The starting design is a 66-residue minibinder of three helices, set against a RimJ/RimL family protein N-acetyltransferase from Thermomonosporaceae.

Target sequence: MDAFRGDVRLEGERLVLRPFGLDDAPALIDAIRAGEDFLPPNFPDALEAEPLAWFLREGVHKVQRFGLGIHLAVTDRDTGDLRGTIGLFRVNWSHLTSEVGYGMRPSARGRGYATEALSLVSDWALRHCGLFRVELRAMVTNHASIRVARKAGYLREGIARGAERDADGVSRDMVVFSRIATDPPPDGAPRRPPDGASEKLVADDVEGRHR

Starting binder: MTEEEKYQLLVELMRQYVAEMRRKNEQGHFSPDFKEIENRLSKAMSFFNDDVIQEVYDQAKKEDAQ

Modelled complex:
């Protein structure tokens, strides 16, 4: 949890993932004016300067400060250009689980950026934040997100039937993917999972968290 | 929305959020409504300073524990 609430800067080959700030305002204004659909629902959809400035200074960071989630800007390592968003949601510190979601700007799609961003945030969540499981859900028809999940080392668990409503109010099937903290490294030799690792986390060895 | 209406919305959404976390902890899953509750809570939190949010969160946790 301490790393989750701290300053976050995740550097990859082509991307830097960092908190949003005031310098992102011009790119967000341009994207909203262009009708780009990549922003989380809690982002402002109006172009008034003071509400946007306050949101970028304070509002967007509230969920992280309280451990409920995090929003990161996906930026180009070389130019600093905003390429998209990625975040953790539905964070549960009792079960050490979260869900991941992302949105790429139209100009940034099809370039492997989503895969790199997903790998970076997932590694950080599982290896540095103490989360055990990160879950990704995609509509069964969202072939791009399904490919991104597989390339980022997520394993398919199955289909959650009728699990989410789309923008038209129709219930849609979702493919469920996950990464867990004991998964092998994506580009290394496979590690043999320890026998009974989940059994050693049974109540006798784990101090419960109560609320 | 008035300031009072925003505050009452924050209180209500935080109660719902805390109840959903207890549901996940006890039953292993969130209700179908949780994504909407979470999105609305994130927006409602953005209108208040951290001291107000902390007080509302702590009160919701106390109420849920009863």
């Amino acid at each position: 949890m301490d790393a989750f609430r701290g300053d976050v800067r995740l550097e990859g080959e082509r991307l830097v993932l960092r908190p949003f700030g005031l310098d992102d305002a011009p790119a967000l204004i341009d994207a909203i004016r262009a009708g780009e659909d990549f922003l989380p629902p809690n982002f402002p959809d109006a172009l008034e300067a003071e509400p946007l400035a306050w949101f970028l200074r304070e509002g967007v960071h509230k969920v992280q400060r309280f451990g409920l989630g995090i929003h990161l800007a996906v930026t180009d390592r070389d130019t600093g250009d905003l390429r998209g968003t990625i975040g953790l949601f539905r964070v549960n510190w009792s079960h050490l689980t979260s869900e991941v979601g992302y949105g790429m700007r139209p100009s940034a799609r099809g370039r492997g950026y989503a895969t790199e961003a997903l790998s970076l945030v997932s590694d950080w969540a599982l290896r540095h934040c103490g989360l055990f499981r990160v879950e990704l859900r995609a509509m069964v028809t969202n072939h791009a997100s399904i490919r991104v999940a597989r390339k980022a080392g997520y394993l398919r668990e199955g289909i959650a039937r009728g699990a989410e409503r789309d923008a038209d109010g129709v219930s849609r099937d979702m493919v469920v993917f996950s990464r867990i903290a004991t998964d092998p490294p994506p580009d290394g030799a496979p590690r043999r999972p320890p026998d009974g690792a989940s059994e050693k986390l049974v109540a006798d060895d784990v101090e419960g968290r109560h609320r | 929305m008035t300031e009072e209406e925003k505050y009452q919305l924050l209180v209500e959404l935080m109660r719902q959020y805390v109840a959903e976390m207890r549901r996940k902890n006890e039953q292993g899953h969130f209700s179908p409504d949780f994504k909407e509750i979470e999105n609305r809570l994130s927006k409602a939190m953005s209108f208040f300073n951290d001291d107000v949010i902390q007080e509302v969160y702590d009160q919701a946790k106390k109420e849920d524990a009863q």

The structures and binding changes described here are all computed, not measured.

The binder's helix 2 runs through the middle of the site, with Glu38 against target Arg90 and Met45 among target Lys62, Phe66 and Leu68. Helix 1 brings Met21 and Asn25 to target Asn92. Helix 3 lays Ile53 and Gln54 against target Phe66, while its Asp50 pairs with target Lys62 and Arg65. Each variant is compared with the reference, meaning the best design so far.

## Y57M

The thing to know about Y57M is that it is predicted to strengthen the interaction greatly. Binder Tyr57, on helix 3, has no consistent contact with the target, whereas Met57 lies against target Phe66. A flexible, nonpolar side chain probably fits against that ring more easily than a rigid phenol does. Further away, binder Met21 gains contact with target Arg90, and binder Asn25 hydrogen-bonds to target His95, so the benefit may not be entirely local. This variant becomes the reference.

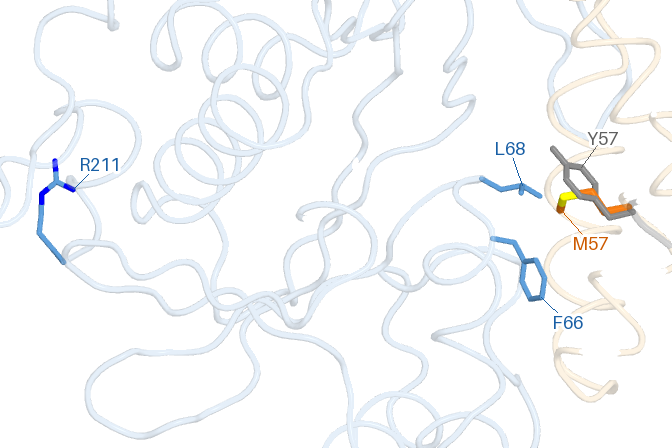
Y57M near target Phe66, Leu68 and Arg211, with the old side chain in gray, the new one in orange and target residues in blue. These views use one predicted model apiece and draw its polar contacts as dashes; a bond that most other predictions lack is treated as absent in the text.

## E38Q

E38Q in the binder is expected to lower affinity. Glu38, on helix 2, rests against target Phe89 and Arg90, hydrogen-bonding to the arginine's backbone and forming a salt bridge with its side chain. Glutamine keeps the packing and the hydrogen bond, and even reaches the backbone of target Leu68, but it loses the salt bridge. The likely cost is the missing negative charge beside Arg90. Glu38 stays.

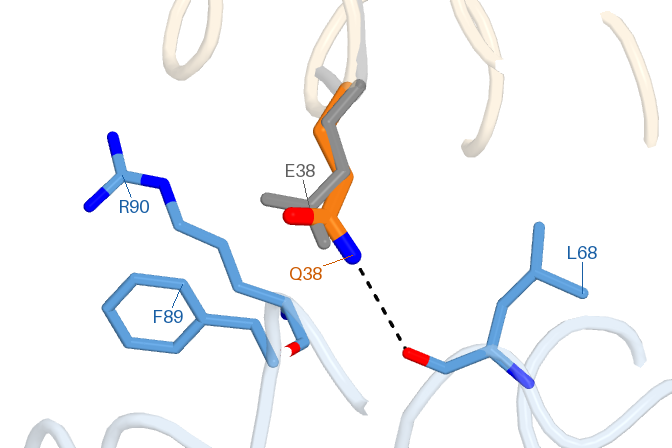
E38Q with target Leu68, Phe89 and Arg90.

## F34S

The F34S variant is predicted to bind more tightly than the reference. Phe34, on helix 2, leans on target Arg90, which the much smaller serine only grazes. The neighbours adjust: binder Lys35 gains a salt bridge to target Glu99 and packing against Phe89 and Glu164, while binder Glu38 loses its packing and salt bridge with Arg90. Removing the ring may let this end of the helix settle better, and that particular Glu38 salt bridge is evidently dispensable here. F34S is carried forward.

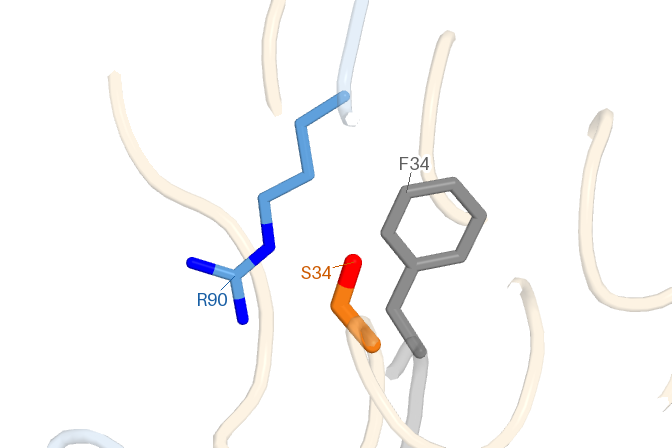
F34S beside target Arg90.

## S42L

With S42L, the result is a looser predicted binder than the reference. Ser42, midway along helix 2, touches target Asn42; leucine keeps that contact and adds target Val63. Elsewhere, however, binder Lys35 loses its salt bridge to Glu99, and binder Leu41 and Ser46 come away from target Leu68 and Gly59. The extra bulk seems to displace the helix, and new contacts, including a salt bridge from binder Lys24 to target Glu135, do not compensate. Ser42 is retained.

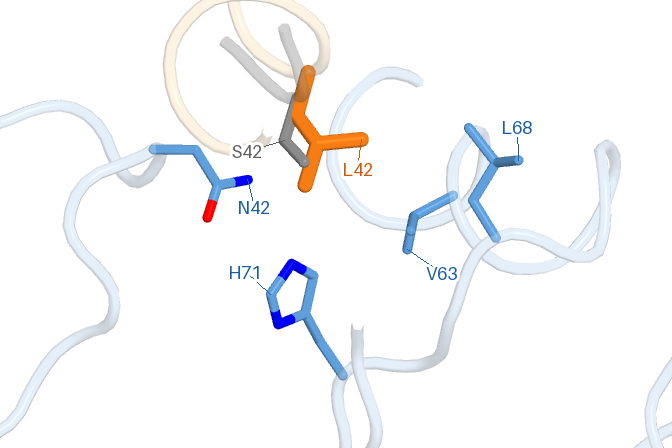
S42L among target Asn42, Val63, Leu68 and His71.

## L41M

The computed effect of L41M on binding is about neutral. Leu41, on helix 2, sits against target Leu68. Methionine only brushes that residue, while binder Glu38 regains its packing with target Arg90. Either these shifts offset each other or neither matters much. The reference keeps leucine.

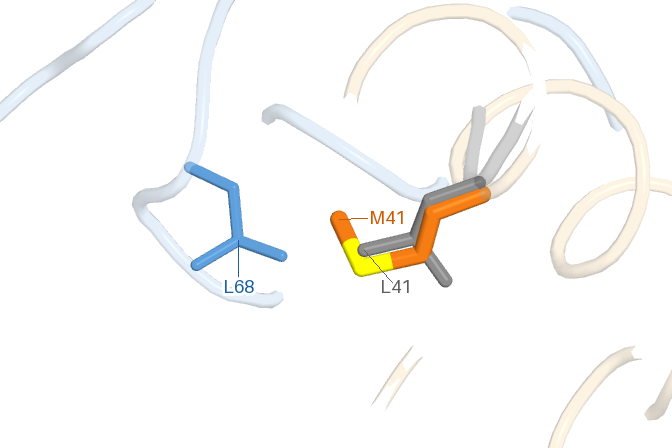
L41M next to target Leu68.

## M21Q

M21Q is expected to improve binding. Met21, on helix 1, lies against target Arg90 and Asn92. Glutamine has a similar reach but ends in an amide, which hydrogen-bonds to Asn92 and to the backbone of target Val91. This target loop appears to prefer a partner that can satisfy its polar groups. Nearby, binder Lys24 gains contact with Asn92 and a backbone hydrogen bond to target His95, while binder Asn25 loses a hydrogen bond to that histidine. The reference now carries Y57M+F34S+M21Q.

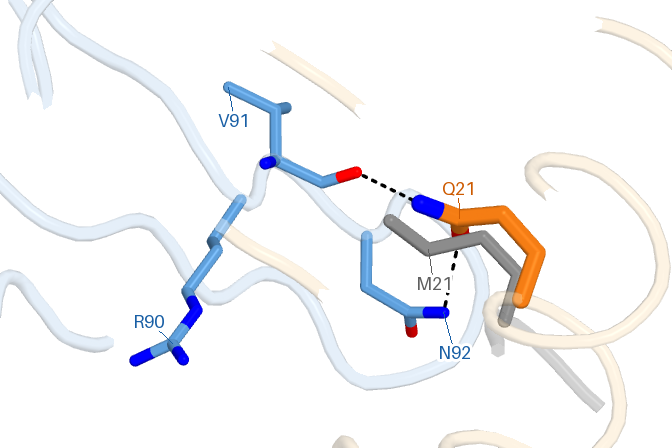
M21Q with target Arg90, Val91 and Asn92.

## I53W

What matters about I53W is that it sharply weakens the modelled interaction. Ile53, on helix 3, fits against target Lys62 and Phe66. Tryptophan keeps Phe66 but trades Lys62 for Leu68. Binder Leu41 and Met45 both lose Leu68, and binder Ser46 loses target Gly59. The indole probably crowds helix 2 off its own contacts, at a cost that a new hydrogen bond from binder Ser42 to target Asn42 cannot cover. Ile53 stays.

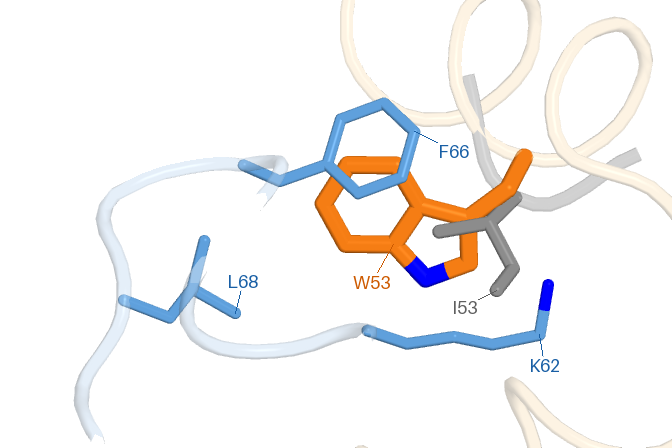
I53W with target Lys62, Phe66 and Leu68.

## M45R

M45R is expected to lower affinity by a large margin. Met45, on helix 2, nestles among target Lys62, Phe66 and Leu68. The arginine variant cannot be placed reliably on the target, so there are no new contacts to interpret. A reasonable inference is that a positive charge is poorly tolerated in a largely nonpolar patch bordered by a lysine. The change is dropped.

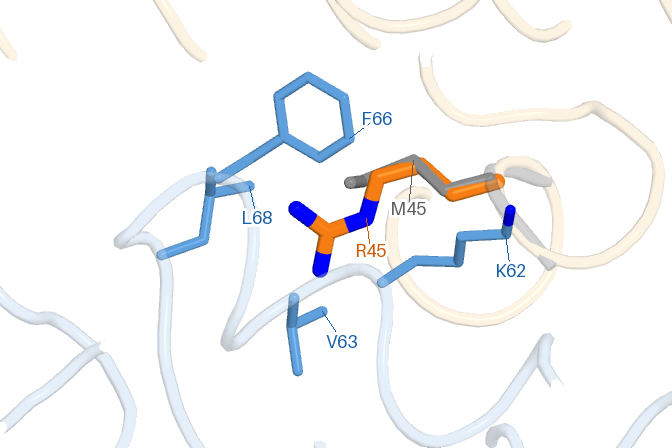
M45R laid onto the earlier design's pose, with target Lys62, Val63, Phe66 and Leu68.

## E38D

The E38D variant is predicted to bind about as tightly as the reference. The shorter aspartate still reaches from helix 2 to target Arg90, but gives up the hydrogen bond to its backbone. Glutamine kept that bond and fared worse, which suggests that negative charge matters more here than the exact hydrogen bonding. Glu38 remains.

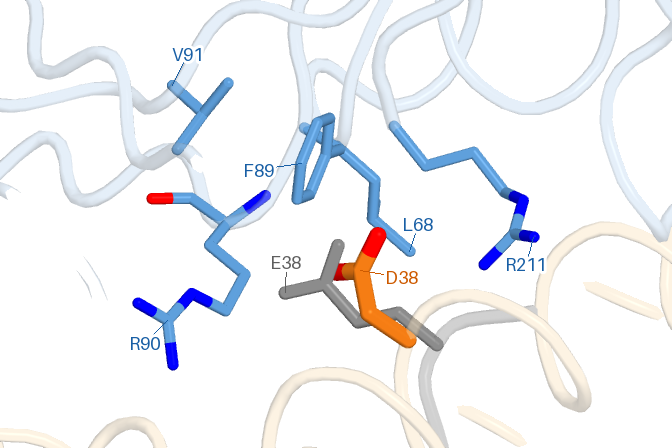
E38D among target Leu68, Phe89, Arg90 and Val91.

## K35Y

K35Y gives a binder computed to be about as tight as the reference. Lys35, on helix 2, touches target Phe89 and Arg90 and forms salt bridges with Glu99 and Glu164, but it also puts its charge close to that of Arg90. Tyrosine lies against target Phe89 and Arg211, and binder Ser42 gains a hydrogen bond to target Asn42. New packing and relief from repulsion may balance the lost salt bridges. Lys35 is kept.

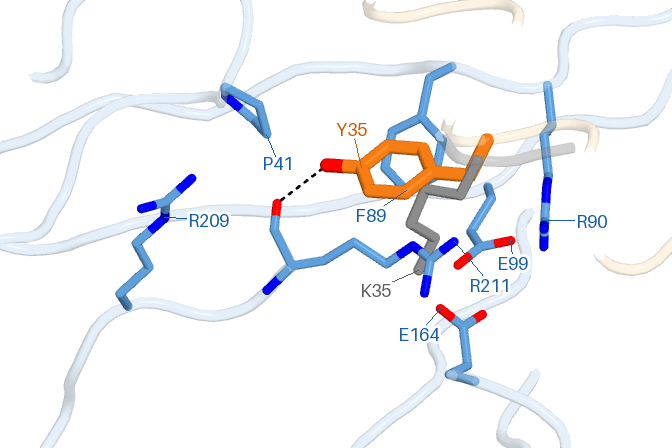
K35Y with target Phe89, Arg90, Glu99, Glu164 and Arg211.

## F48Y

The predicted effect of F48Y is essentially neutral. Binder residue 48, in the loop between helices 2 and 3, makes a backbone hydrogen bond to target Lys62 with either side chain. An added hydroxyl presumably has little bearing on a main-chain contact. The reference is unchanged.

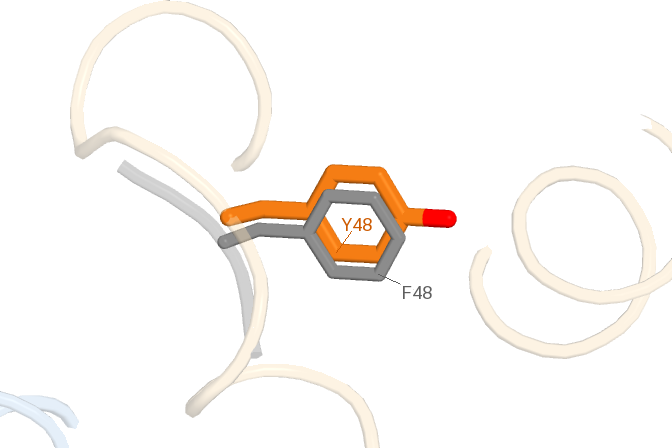
F48Y, with no target residue close enough to be drawn.

## P32A

P32A is expected to leave binding much as it is. Pro32, in the binder loop before helix 2, only skims target Ala163, and alanine makes no lasting contact. Neither that touch nor the stiffness of proline seems to contribute much. The change is not carried forward.

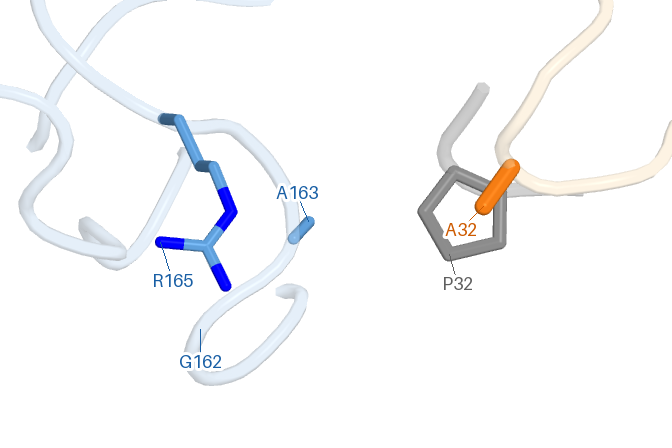
P32A near target Gly162, Ala163 and Arg165.

## F30P

The point about F30P is that it greatly weakens the predicted interaction. Phe30, in the same binder loop, rests against target Arg90, which proline scarcely reaches. The loss extends to helix 1: Gln21 no longer hydrogen-bonds to target Val91 and Asn92, and Lys24 comes away from Asn92. Proline both removes the aromatic ring and constrains the backbone, and either could be responsible. Phe30 stays.

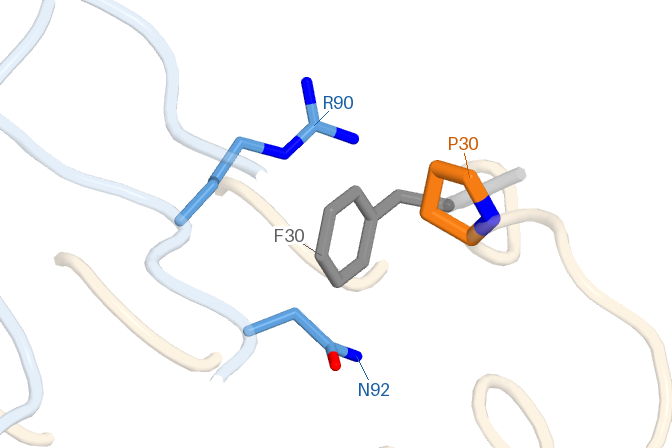
F30P with target Arg90 and Asn92.

## K35R

K35R is expected to leave affinity roughly intact. Arginine keeps this helix 2 position against target Phe89, but loses the salt bridges to Glu99 and Glu164 along with the close approach to Arg90. As with tyrosine, lost attraction and lost repulsion may cancel. The reference retains lysine.

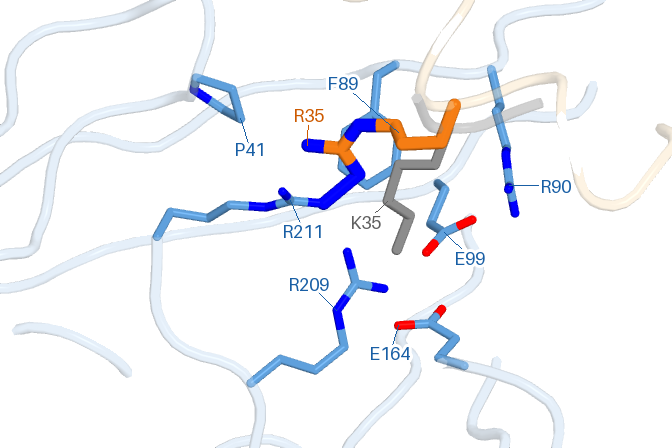
K35R with target Phe89, Arg90, Glu99 and Glu164.

## F30W

The F30W variant is modelled as binding about as tightly as the reference. Tryptophan preserves the binder loop's contact with target Arg90 and extends to Asn92, with no clear benefit. Taken with the proline result, this suggests that either aromatic ring serves. Phe30 is kept.

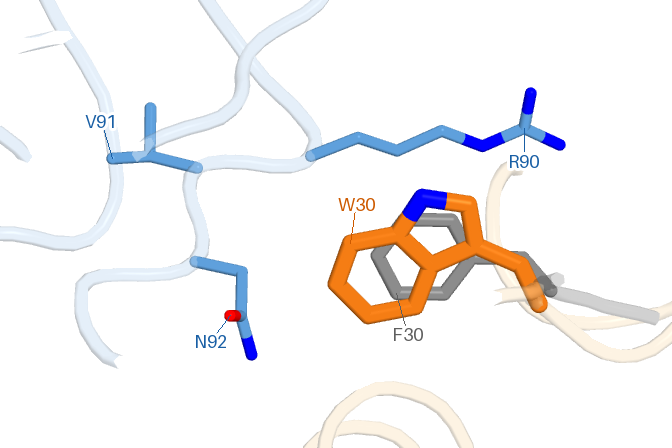
F30W beside target Arg90, Val91 and Asn92.

## S46V

With S46V, the binder is predicted to be about as tight as the reference. Ser46, late in helix 2, touches target Gly59 and makes a backbone hydrogen bond to Trp54. Valine keeps both and adds target Phe55, while binder Ser42 gains a hydrogen bond to target Asn42. The contacts do not explain why these additions bring no gain. Ser46 remains.

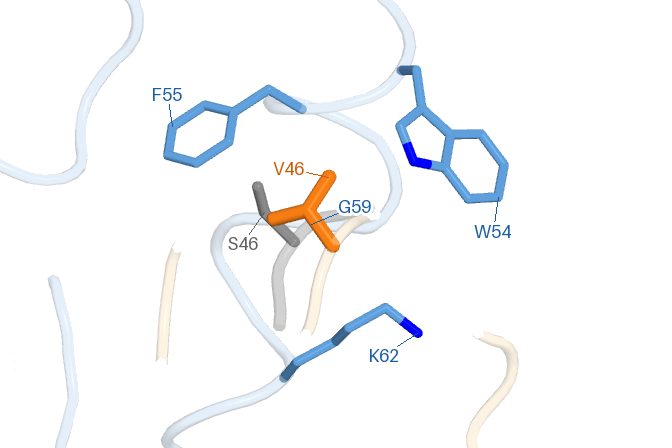
S46V among target Trp54, Phe55, Gly59 and Lys62.

## What this target wants

The best design overall is Y57M+F34S+M21Q, with a confidently modelled interface and far better predicted binding than the start.

Final binder: MTEEEKYQLLVELMRQYVAEQRRKNEQGHFSPDSKEIENRLSKAMSFFNDDVIQEVMDQAKKEDAQ

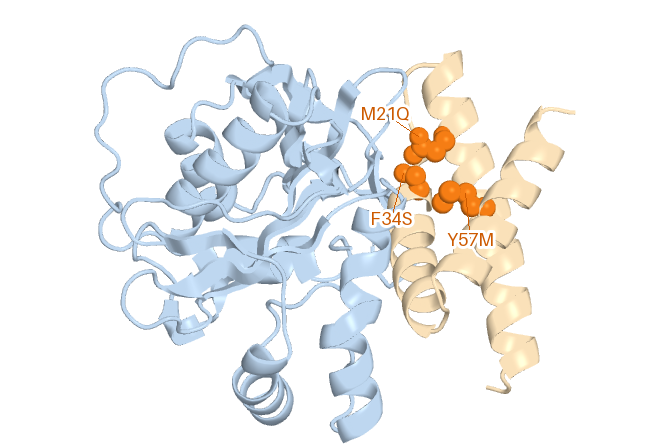
The final complex, with the target in pale blue, the binder in pale orange and the changed side chains Gln21, Ser34 and Met57 as orange spheres.

Around target Phe66 and Leu68, the predictions favor nonpolar side chains of moderate size: binder Met45, Ile53 and Met57, with Asp50 alongside to pair with target Lys62 and Arg65. Along the target loop from Arg90 to His95, they favor a hydrogen-bonding amide at binder position 21, an aromatic ring at 30 and an acid at 38. At 34 they prefer the small, polar serine, which hydrogen-bonds to Arg90 in the final model.

Binder positions 32, 35, 41, 46 and 48 tolerate the changes tried. The predictions disfavor arginine at 45, proline at 30, loss of the charge at 38 and added bulk at 42 or 53, where a larger side chain gains a contact of its own while its neighbours lose theirs.